# Antibody variants against a Sphingomonadaceae ArsR family regulator

The starting design was an antibody Fv modelled against a DNA-binding ArsR family transcriptional regulator from Sphingomonadaceae. It sat across a mostly helical surface, with its light chain reaching onto the adjoining strands.

Target: MKNEMIAVVDRASAFLKALSGRSRFLLLCHLLDGEKSVGELARLTEARDTAVSQQLALLRREGMVAARRDGQMIFYTLASEEARQMLEAMYDLFYKQDAAEVQQVQEAIPA

Starting design: VH: QVQLVQSGAEVKKPGASVKVSCKAFGYTASAYVMHWVRQAPGQGLEWVGWINLGNGLTNYAQKFQGRVTMTRDTSISTAYMELSRLRSDDTAVYYCARDDLDISGMDIWGQGTMVTVSS VL: DIQMTQSPSSVSASVGDRVTIACRASESVMANLNWYQQRPGKAPQLLIYAASNLHSGVPSRFSGSGSGTDFTLTINSLQPEDFATYYCQQENIEPITFGGGTKLEIK

This is the structural model for those sequences.
Amino acid sequence: MKNEMIAVVDRASAFLKALSGRSRFLLLCHLLDGEKSVGELARLTEARDTAVSQQLALLRREGMVAARRDGQMIFYTLASEEARQMLEAMYDLFYKQDAAEVQQVQEAIPA
Amino acid sequence: QVQLVQSGAEVKKPGASVKVSCKAFGYTASAYVMHWVRQAPGQGLEWVGWINLGNGLTNYAQKFQGRVTMTRDTSISTAYMELSRLRSDDTAVYYCARDDLDISGMDIWGQGTMVTVSS
Amino acid sequence: DIQMTQSPSSVSASVGDRVTIACRASESVMANLNWYQQRPGKAPQLLIYAASNLHSGVPSRFSGSGSGTDFTLTINSLQPEDFATYYCQQENIEPITFGGGTKLEIK
């Protein structure tokens, strides 16, 4: 029986599901460089505070983010090493490719 | 079909420890978070903490910090809650509850485990 | 910790009545508020998540509303199976906290 392989697939599938979706993915991307409040994340993602807060509660239970309270302000950090590594890899795959293309255009057109 | 089955009732003396188990059926437990919630006789619900069954991360309510340990055995889809240095005011029904990560909230609950602490 | 205060602590009502239960948070929990039903001798069951969303399989006579600090659970056309204790619960930040409960009794 392939119980170990099925368990890994199910865990990886759940992990990818937690990362999927434009809003969740974007929230996690904005947390790569440091902690942010719900208000900051709402502005960065152009979403309502309540929608961002609901998504963060789900991500917190996934272990993707951690919350720190300062008075009535709540700040979030990225809490999953697996998520950090995945997001950084995807950034390298997609953003570096885009940045390299922009730089090639800039270098081909002398200033 | 989808259910959580908890270990049986326990009677303990003050100062002892108790370990309650919660076995998951009908879903992939390692992909979810498990909460532990207790209810003293005739009283309301009190959150003890959660454990992520996939990666083992935990979060405990401050009043239990240092006395509670939550663990899991993914090979048998089972979560555990151990409470040490028991006092009479720890007498309660202890529930495990699954966190539905799509909708937010404790959507599946175990049947509860009565822990009685008495001399 | 965010304190959750429910009112009333108990209410008596008849089959067919409309019942409203209030829940107040000591500080904003935005919309991170759930409602649970606990029938006597049973584990709690999720009714409402994220303040206003009906959990799968829950009758449409149940509804939730509110955001920030003030929330309500409404039961329209009360049925005999609805007598139970109802709890609100915030999950805006740990520690997760519950209201003290509202016991709904049938006259």

With each chain numbered sequentially, heavy-chain Asp99 and light-chain Glu91 formed salt bridges with target Arg61. Light-chain Glu94 and Glu27 paired with target Arg60 and Arg69, respectively. All structures and outcomes described here were predicted computationally, and none was tested in an experiment.

## Heavy-chain threonine 28 to lysine, light-chain glutamate 27 to glutamine

These mutations reduced predicted binding relative to the starting design, which remained the lead. Heavy-chain Thr28 had rested against target Asp10, and light-chain Glu27 had contacted target Arg69 and Gln72. Both mutations made the antibody more positive, possibly a drawback near an arginine-rich surface, but the variant could not be placed reliably enough to tell.

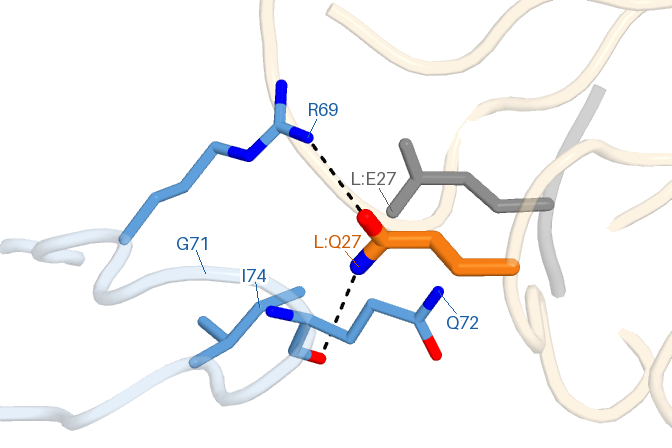
Light-chain glutamate 27 to glutamine, with the old side chain gray, the new one orange, and target Arg69, Gly71, Gln72 and Ile74 blue. Throughout, dashed lines are the polar contacts of just the one model drawn; some don't hold up in repeat predictions, and the text doesn't count them.

## Light-chain methionine 30 to tyrosine and asparagine 34 to tyrosine

Predicted binding improved, and this design became the current lead. In CDR-L1, Met30 had lain against target Val38, Asp49 and Ser53, and the broader tyrosine ring also reached target Thr50. Light-chain position 34 made no lasting target contact before or after. The extra packing may have helped, although an indirect contribution from Tyr34 could not be excluded.

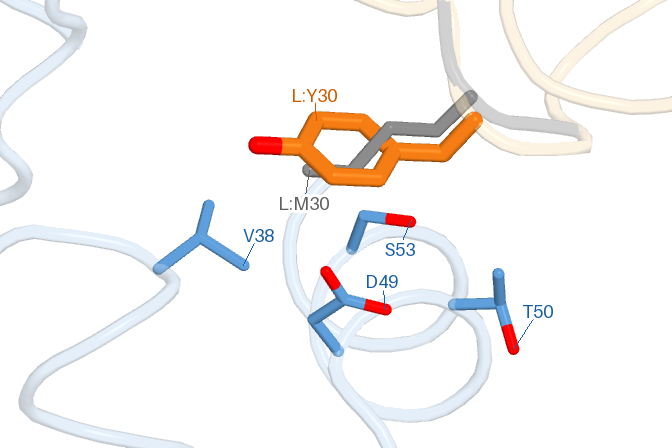
Light-chain methionine 30 to tyrosine, beside target Val38, Asp49, Thr50 and Ser53.

## Heavy-chain valine 33 to leucine, light-chain isoleucine 93 to alanine

This pair reduced predicted binding and was dropped. Light-chain Ile93 in CDR-L3 had packed against target Ala67 and Ile74, whereas alanine only grazed target Arg60 and Ile74. Heavy-chain Leu33 met target Arg61 as valine had, but heavy-chain Asp99 and Leu101 lost some packing. Either thinner hydrophobic cover on the strands or a disturbed CDR-H3 could have been responsible.

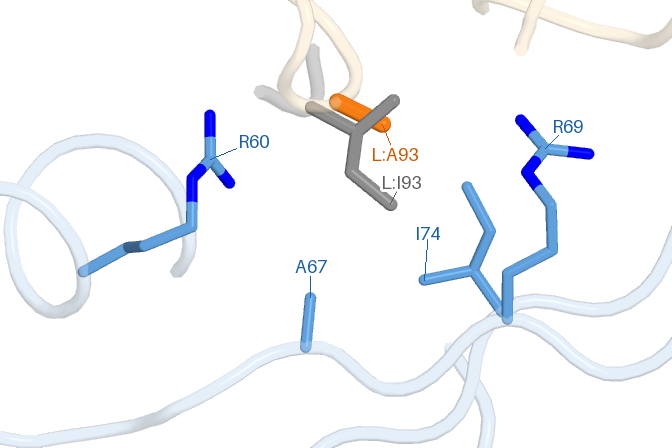
Light-chain isoleucine 93 to alanine, near target Arg60, Ala67, Arg69 and Ile74.

## Heavy-chain tryptophan 50 to glutamine and leucine 57 to aspartate

Predicted binding was greatly reduced, so the current lead stood. In CDR-H2, Trp50 had only brushed target Arg60 and Arg61, and Leu57 target Gly63. The variant gave no dependable binding geometry, and those light contacts did not explain so large a loss.

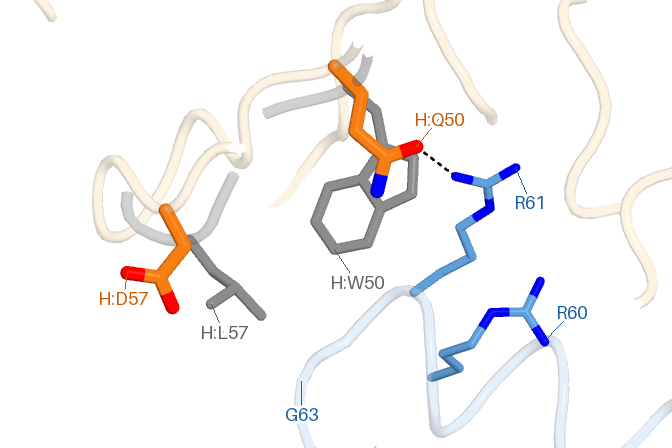
Heavy-chain tryptophan 50 to glutamine and leucine 57 to aspartate, with target Arg60, Arg61 and Gly63.

## Light-chain glutamate 27 to tyrosine and tyrosine 30 to methionine

The design showed reduced predicted binding and was not kept. Light-chain Tyr27 still lay against target Gln72 but lacked glutamate's salt bridge to target Arg69. Light-chain Met30 touched the same residues as the tyrosine it replaced. The cost could have come from the lost charge, the new bulk at position 27 or the missing ring at position 30.

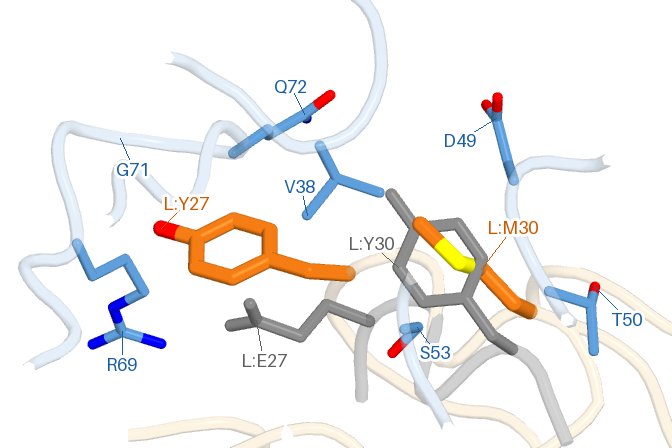
Light-chain glutamate 27 to tyrosine and tyrosine 30 to methionine, with target Val38, Ser53, Arg69 and Gln72.

## Heavy-chain alanine 31 to leucine, light-chain glutamate 27 to glutamine

Predicted binding was essentially unchanged, and neither mutation was carried forward. Heavy-chain Leu31 in CDR-H1 settled against target Ala14, which alanine had scarcely reached. Light-chain Gln27 kept the contact with target Gln72 but lost the bridge to target Arg69. Either that bridge mattered little or new packing offset its loss.

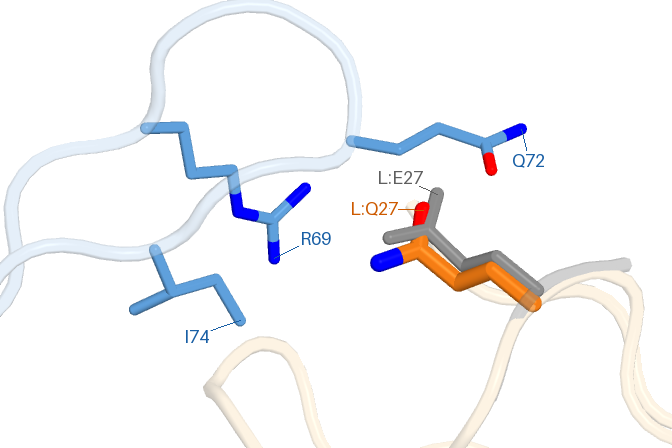
Light-chain glutamate 27 to glutamine, beside target Arg69, Gln72 and Ile74.

## Heavy-chain tryptophan 50 to phenylalanine and aspartate 99 to glutamate

Together these mutations improved predicted binding, and both entered the current lead. Heavy-chain Phe50 packed against target Arg61, which tryptophan had only skimmed. In CDR-H3, Glu99 preserved aspartate's salt bridge to that arginine, though not its packing. Heavy-chain Asn55 also gained a hydrogen bond to the backbone of target Glu62. A smaller ring and a longer acid may jointly have accommodated the arginine better.

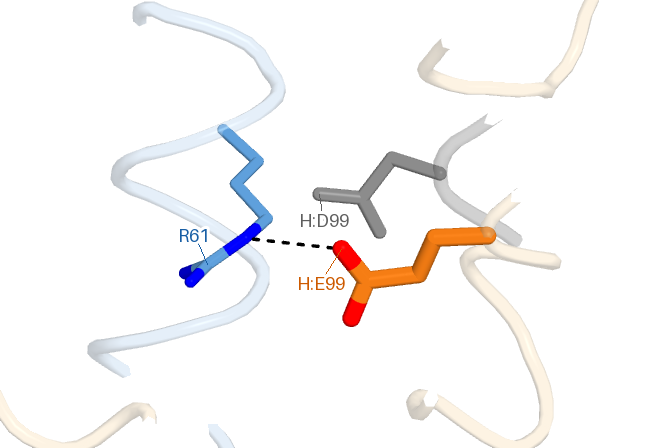
Heavy-chain aspartate 99 to glutamate, next to target Arg61.

## Heavy-chain threonine 28 to asparagine and leucine 101 to threonine

This design left predicted binding about the same and did not replace the current lead. Neither residue at heavy-chain position 28 engaged the target consistently. In CDR-H3, Leu101 had leaned on target Arg61 and Glu62, while Thr101 made a backbone hydrogen bond to target Arg24. Polar contacts may have compensated for the lost packing.

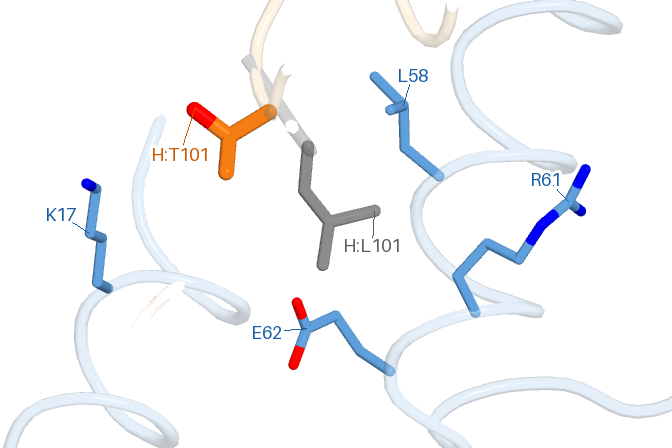
Heavy-chain leucine 101 to threonine, among target Lys17, Leu58, Arg61 and Glu62.

## Heavy-chain phenylalanine 50 to tryptophan, light-chain isoleucine 96 to phenylalanine

Predicted binding was reduced, and the design was set aside. Heavy-chain Trp50 kept the packing on target Arg61, and light-chain Phe96 pressed against the same residue, which isoleucine had hardly touched. However, light-chain Glu94 lost its salt bridge to that arginine, and heavy-chain Asn55 its hydrogen bond to target Glu62. The larger side chains may have crowded out polar partners.

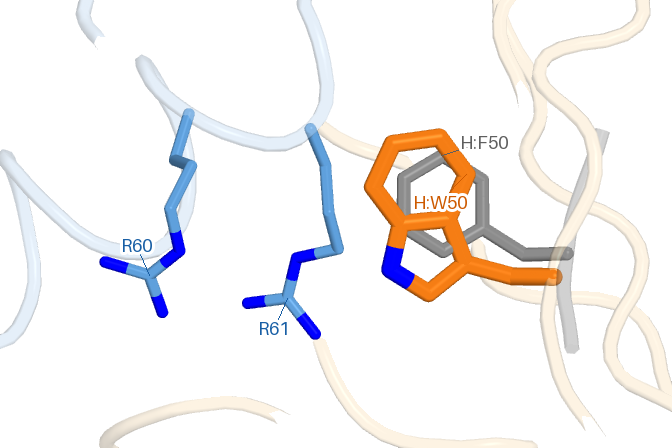
Heavy-chain phenylalanine 50 to tryptophan, beside target Arg60 and Arg61.

## Light-chain asparagine 32 to phenylalanine and glutamate 94 to tryptophan

A large reduction in predicted binding ruled this pair out. Light-chain Asn32 had hydrogen-bonded to target Ser53, and light-chain Glu94 had bridged target Arg60 and Arg61. No reliable complex emerged, so the new contacts were unknown. Removing an acid from two arginines was a plausible cause, as was the bulk of either ring.

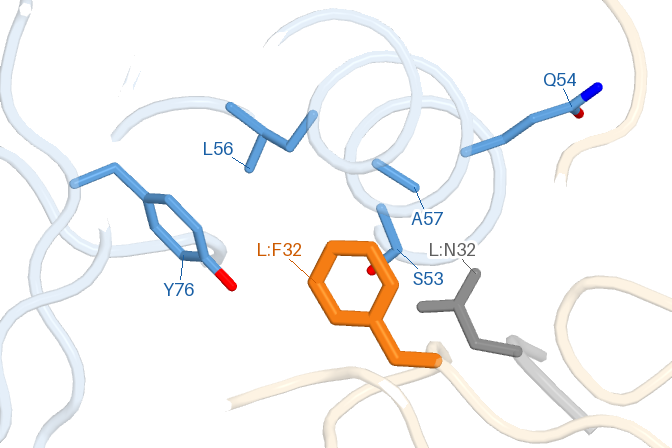
Light-chain asparagine 32 to phenylalanine, near target Ser53, Gln54, Ala57 and Tyr76.

## Heavy-chain asparagine 52 to tyrosine, light-chain isoleucine 93 to tryptophan

These mutations sharply reduced predicted binding and were discarded. Heavy-chain Tyr52 traded asparagine's hydrogen bond to the backbone of target Arg61 for packing on target Glu62. Light-chain Trp93 kept isoleucine's contacts with target Arg69 and Ile74 and spread onto target Arg60, Ala67 and Arg68, while light-chain Glu94 lost its packing on target Arg60. The wider contact apparently did not make up for the lost bond or for possible crowding.

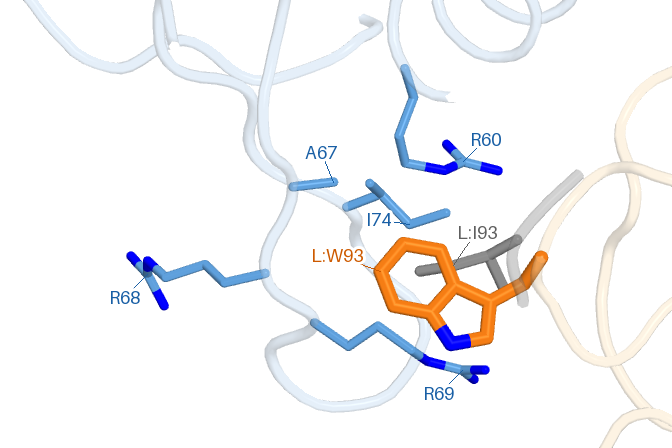
Light-chain isoleucine 93 to tryptophan, with target Arg60, Ala67, Arg68, Arg69 and Ile74.

## Heavy-chain serine 104 to leucine, light-chain asparagine 32 to leucine

With both leucines, predicted binding improved and the design became the current lead. Heavy-chain Leu104 in CDR-H3 packed against target Gln54 and Leu58, where serine had made only glancing contact. Light-chain Leu32 gave up the hydrogen bond to target Ser53 and lay against that residue and target Gln54. This helical face appeared to suit medium-sized nonpolar side chains, though neither mutation was assessed alone.

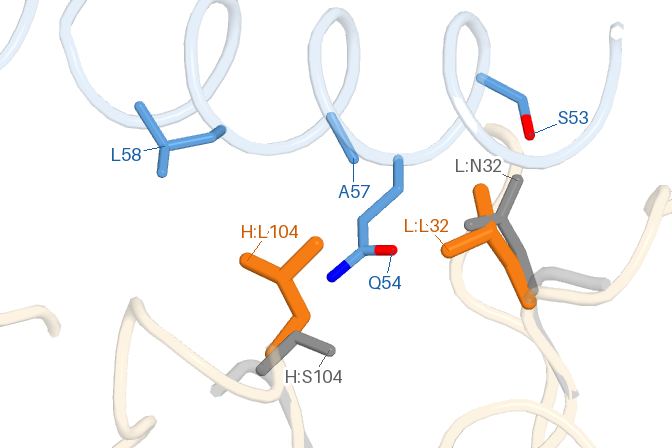
Heavy-chain serine 104 to leucine and light-chain asparagine 32 to leucine, with target Ser53, Gln54, Ala57 and Leu58.

## Heavy-chain glycine 54 to tryptophan, light-chain tyrosine 30 to arginine

Predicted binding was strongly reduced, leaving the current lead in place. Heavy-chain Gly54 in CDR-H2 had just reached target Asp10 and Arg11, whereas tryptophan covered target Arg11, Ala14, Phe15 and Glu62. Light-chain Arg30 retained target Val38 and hydrogen-bonded to target Ser53, but lost packing on target Asp49, Thr50 and Ser53. That loss, or loop strain from replacing glycine, may have outweighed the new contacts.

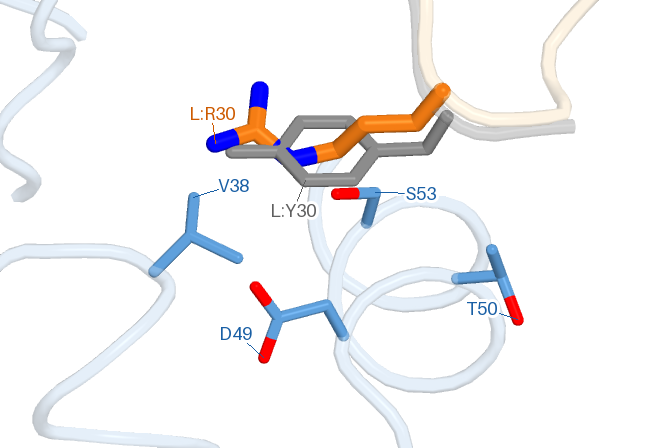
Light-chain tyrosine 30 to arginine, beside target Val38, Asp49, Thr50 and Ser53.

## Light-chain tyrosine 30 to methionine and tyrosine 34 to asparagine

Restoring these starting residues improved predicted binding, and both were kept. Light-chain Met30 covered target Val38, Asp49, Thr50 and Ser53 as tyrosine had, and position 34 still lacked a stable contact. Light-chain Leu32 gained packing on target Ala57, and light-chain Ile93 on target Arg69. Because the opposite exchange had helped earlier, the preference probably depended on the surrounding residues, perhaps the neighbouring Leu32.

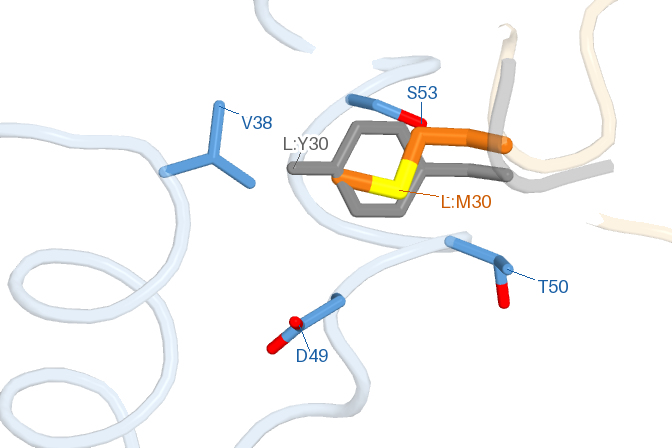
Light-chain tyrosine 30 to methionine, near target Val38, Asp49, Thr50 and Ser53.

## Heavy-chain phenylalanine 50 to glutamate, light-chain glutamate 27 to asparagine

This design had greatly reduced predicted binding and was not adopted. Heavy-chain Glu50 replaced aromatic packing on target Arg61 with a salt bridge. Light-chain Asn27 exchanged the bridge to target Arg69 for hydrogen bonds to that residue and target Gln72. Since target Arg61 already had acidic partners, another acid may have been worth less than the ring, although the light-chain mutation could also have contributed.

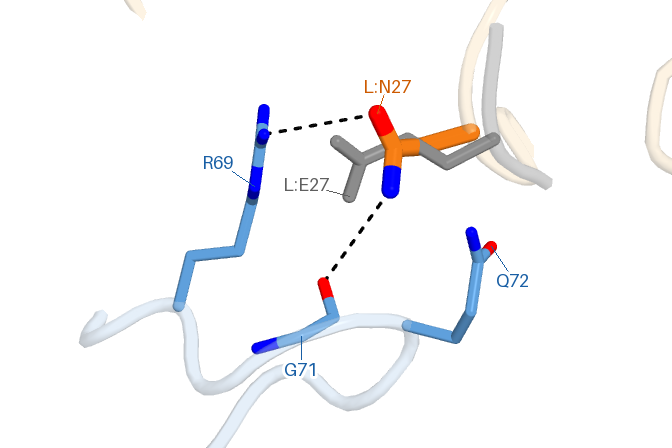
Light-chain glutamate 27 to asparagine, beside target Arg69, Gly71 and Gln72.

## The final design and the target's preferences

The best design carried heavy-chain tryptophan 50 to phenylalanine, aspartate 99 to glutamate and serine 104 to leucine, plus light-chain asparagine 32 to leucine. Its predicted binding was greatly improved over the start, and its interface was modelled with confidence.

Final design: VH: QVQLVQSGAEVKKPGASVKVSCKAFGYTASAYVMHWVRQAPGQGLEWVGFINLGNGLTNYAQKFQGRVTMTRDTSISTAYMELSRLRSDDTAVYYCAREDLDILGMDIWGQGTMVTVSS VL: DIQMTQSPSSVSASVGDRVTIACRASESVMALLNWYQQRPGKAPQLLIYAASNLHSGVPSRFSGSGSGTDFTLTINSLQPEDFATYYCQQENIEPITFGGGTKLEIK

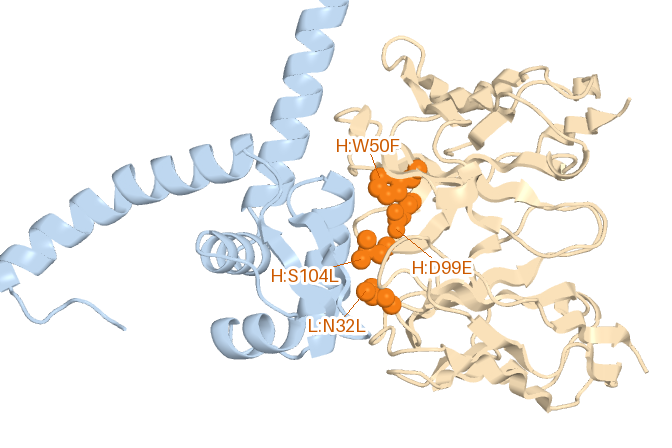
The whole final complex, with the target pale blue, the antibody pale orange and side chains that differ from the start as orange spheres.

Mutations came in pairs, so preferences at single positions remained inferences. The predictions favored acids at heavy-chain 99 and light-chain 91 and 94 around target Arg60 and Arg61, with heavy-chain Phe50 supplying packing and heavy-chain Asn52 and Asn55 supplying hydrogen bonds. They also favored leucines at heavy-chain 104 and light-chain 32 along the target helix from Ser53 to Leu58, and light-chain Ile93 on the strands. Light-chain 30 suited methionine or tyrosine, depending on context. Light-chain Glu27 paired with target Arg69, though glutamine was tolerated in one design.

The predictions disfavored designs with a polar residue at heavy-chain 50, alanine at light-chain 93 or arginine at light-chain 30. They also went against designs adding aromatic bulk at heavy-chain 52 or 54 or light-chain 32, 93, 94 or 96, even where the rings touched more of the target.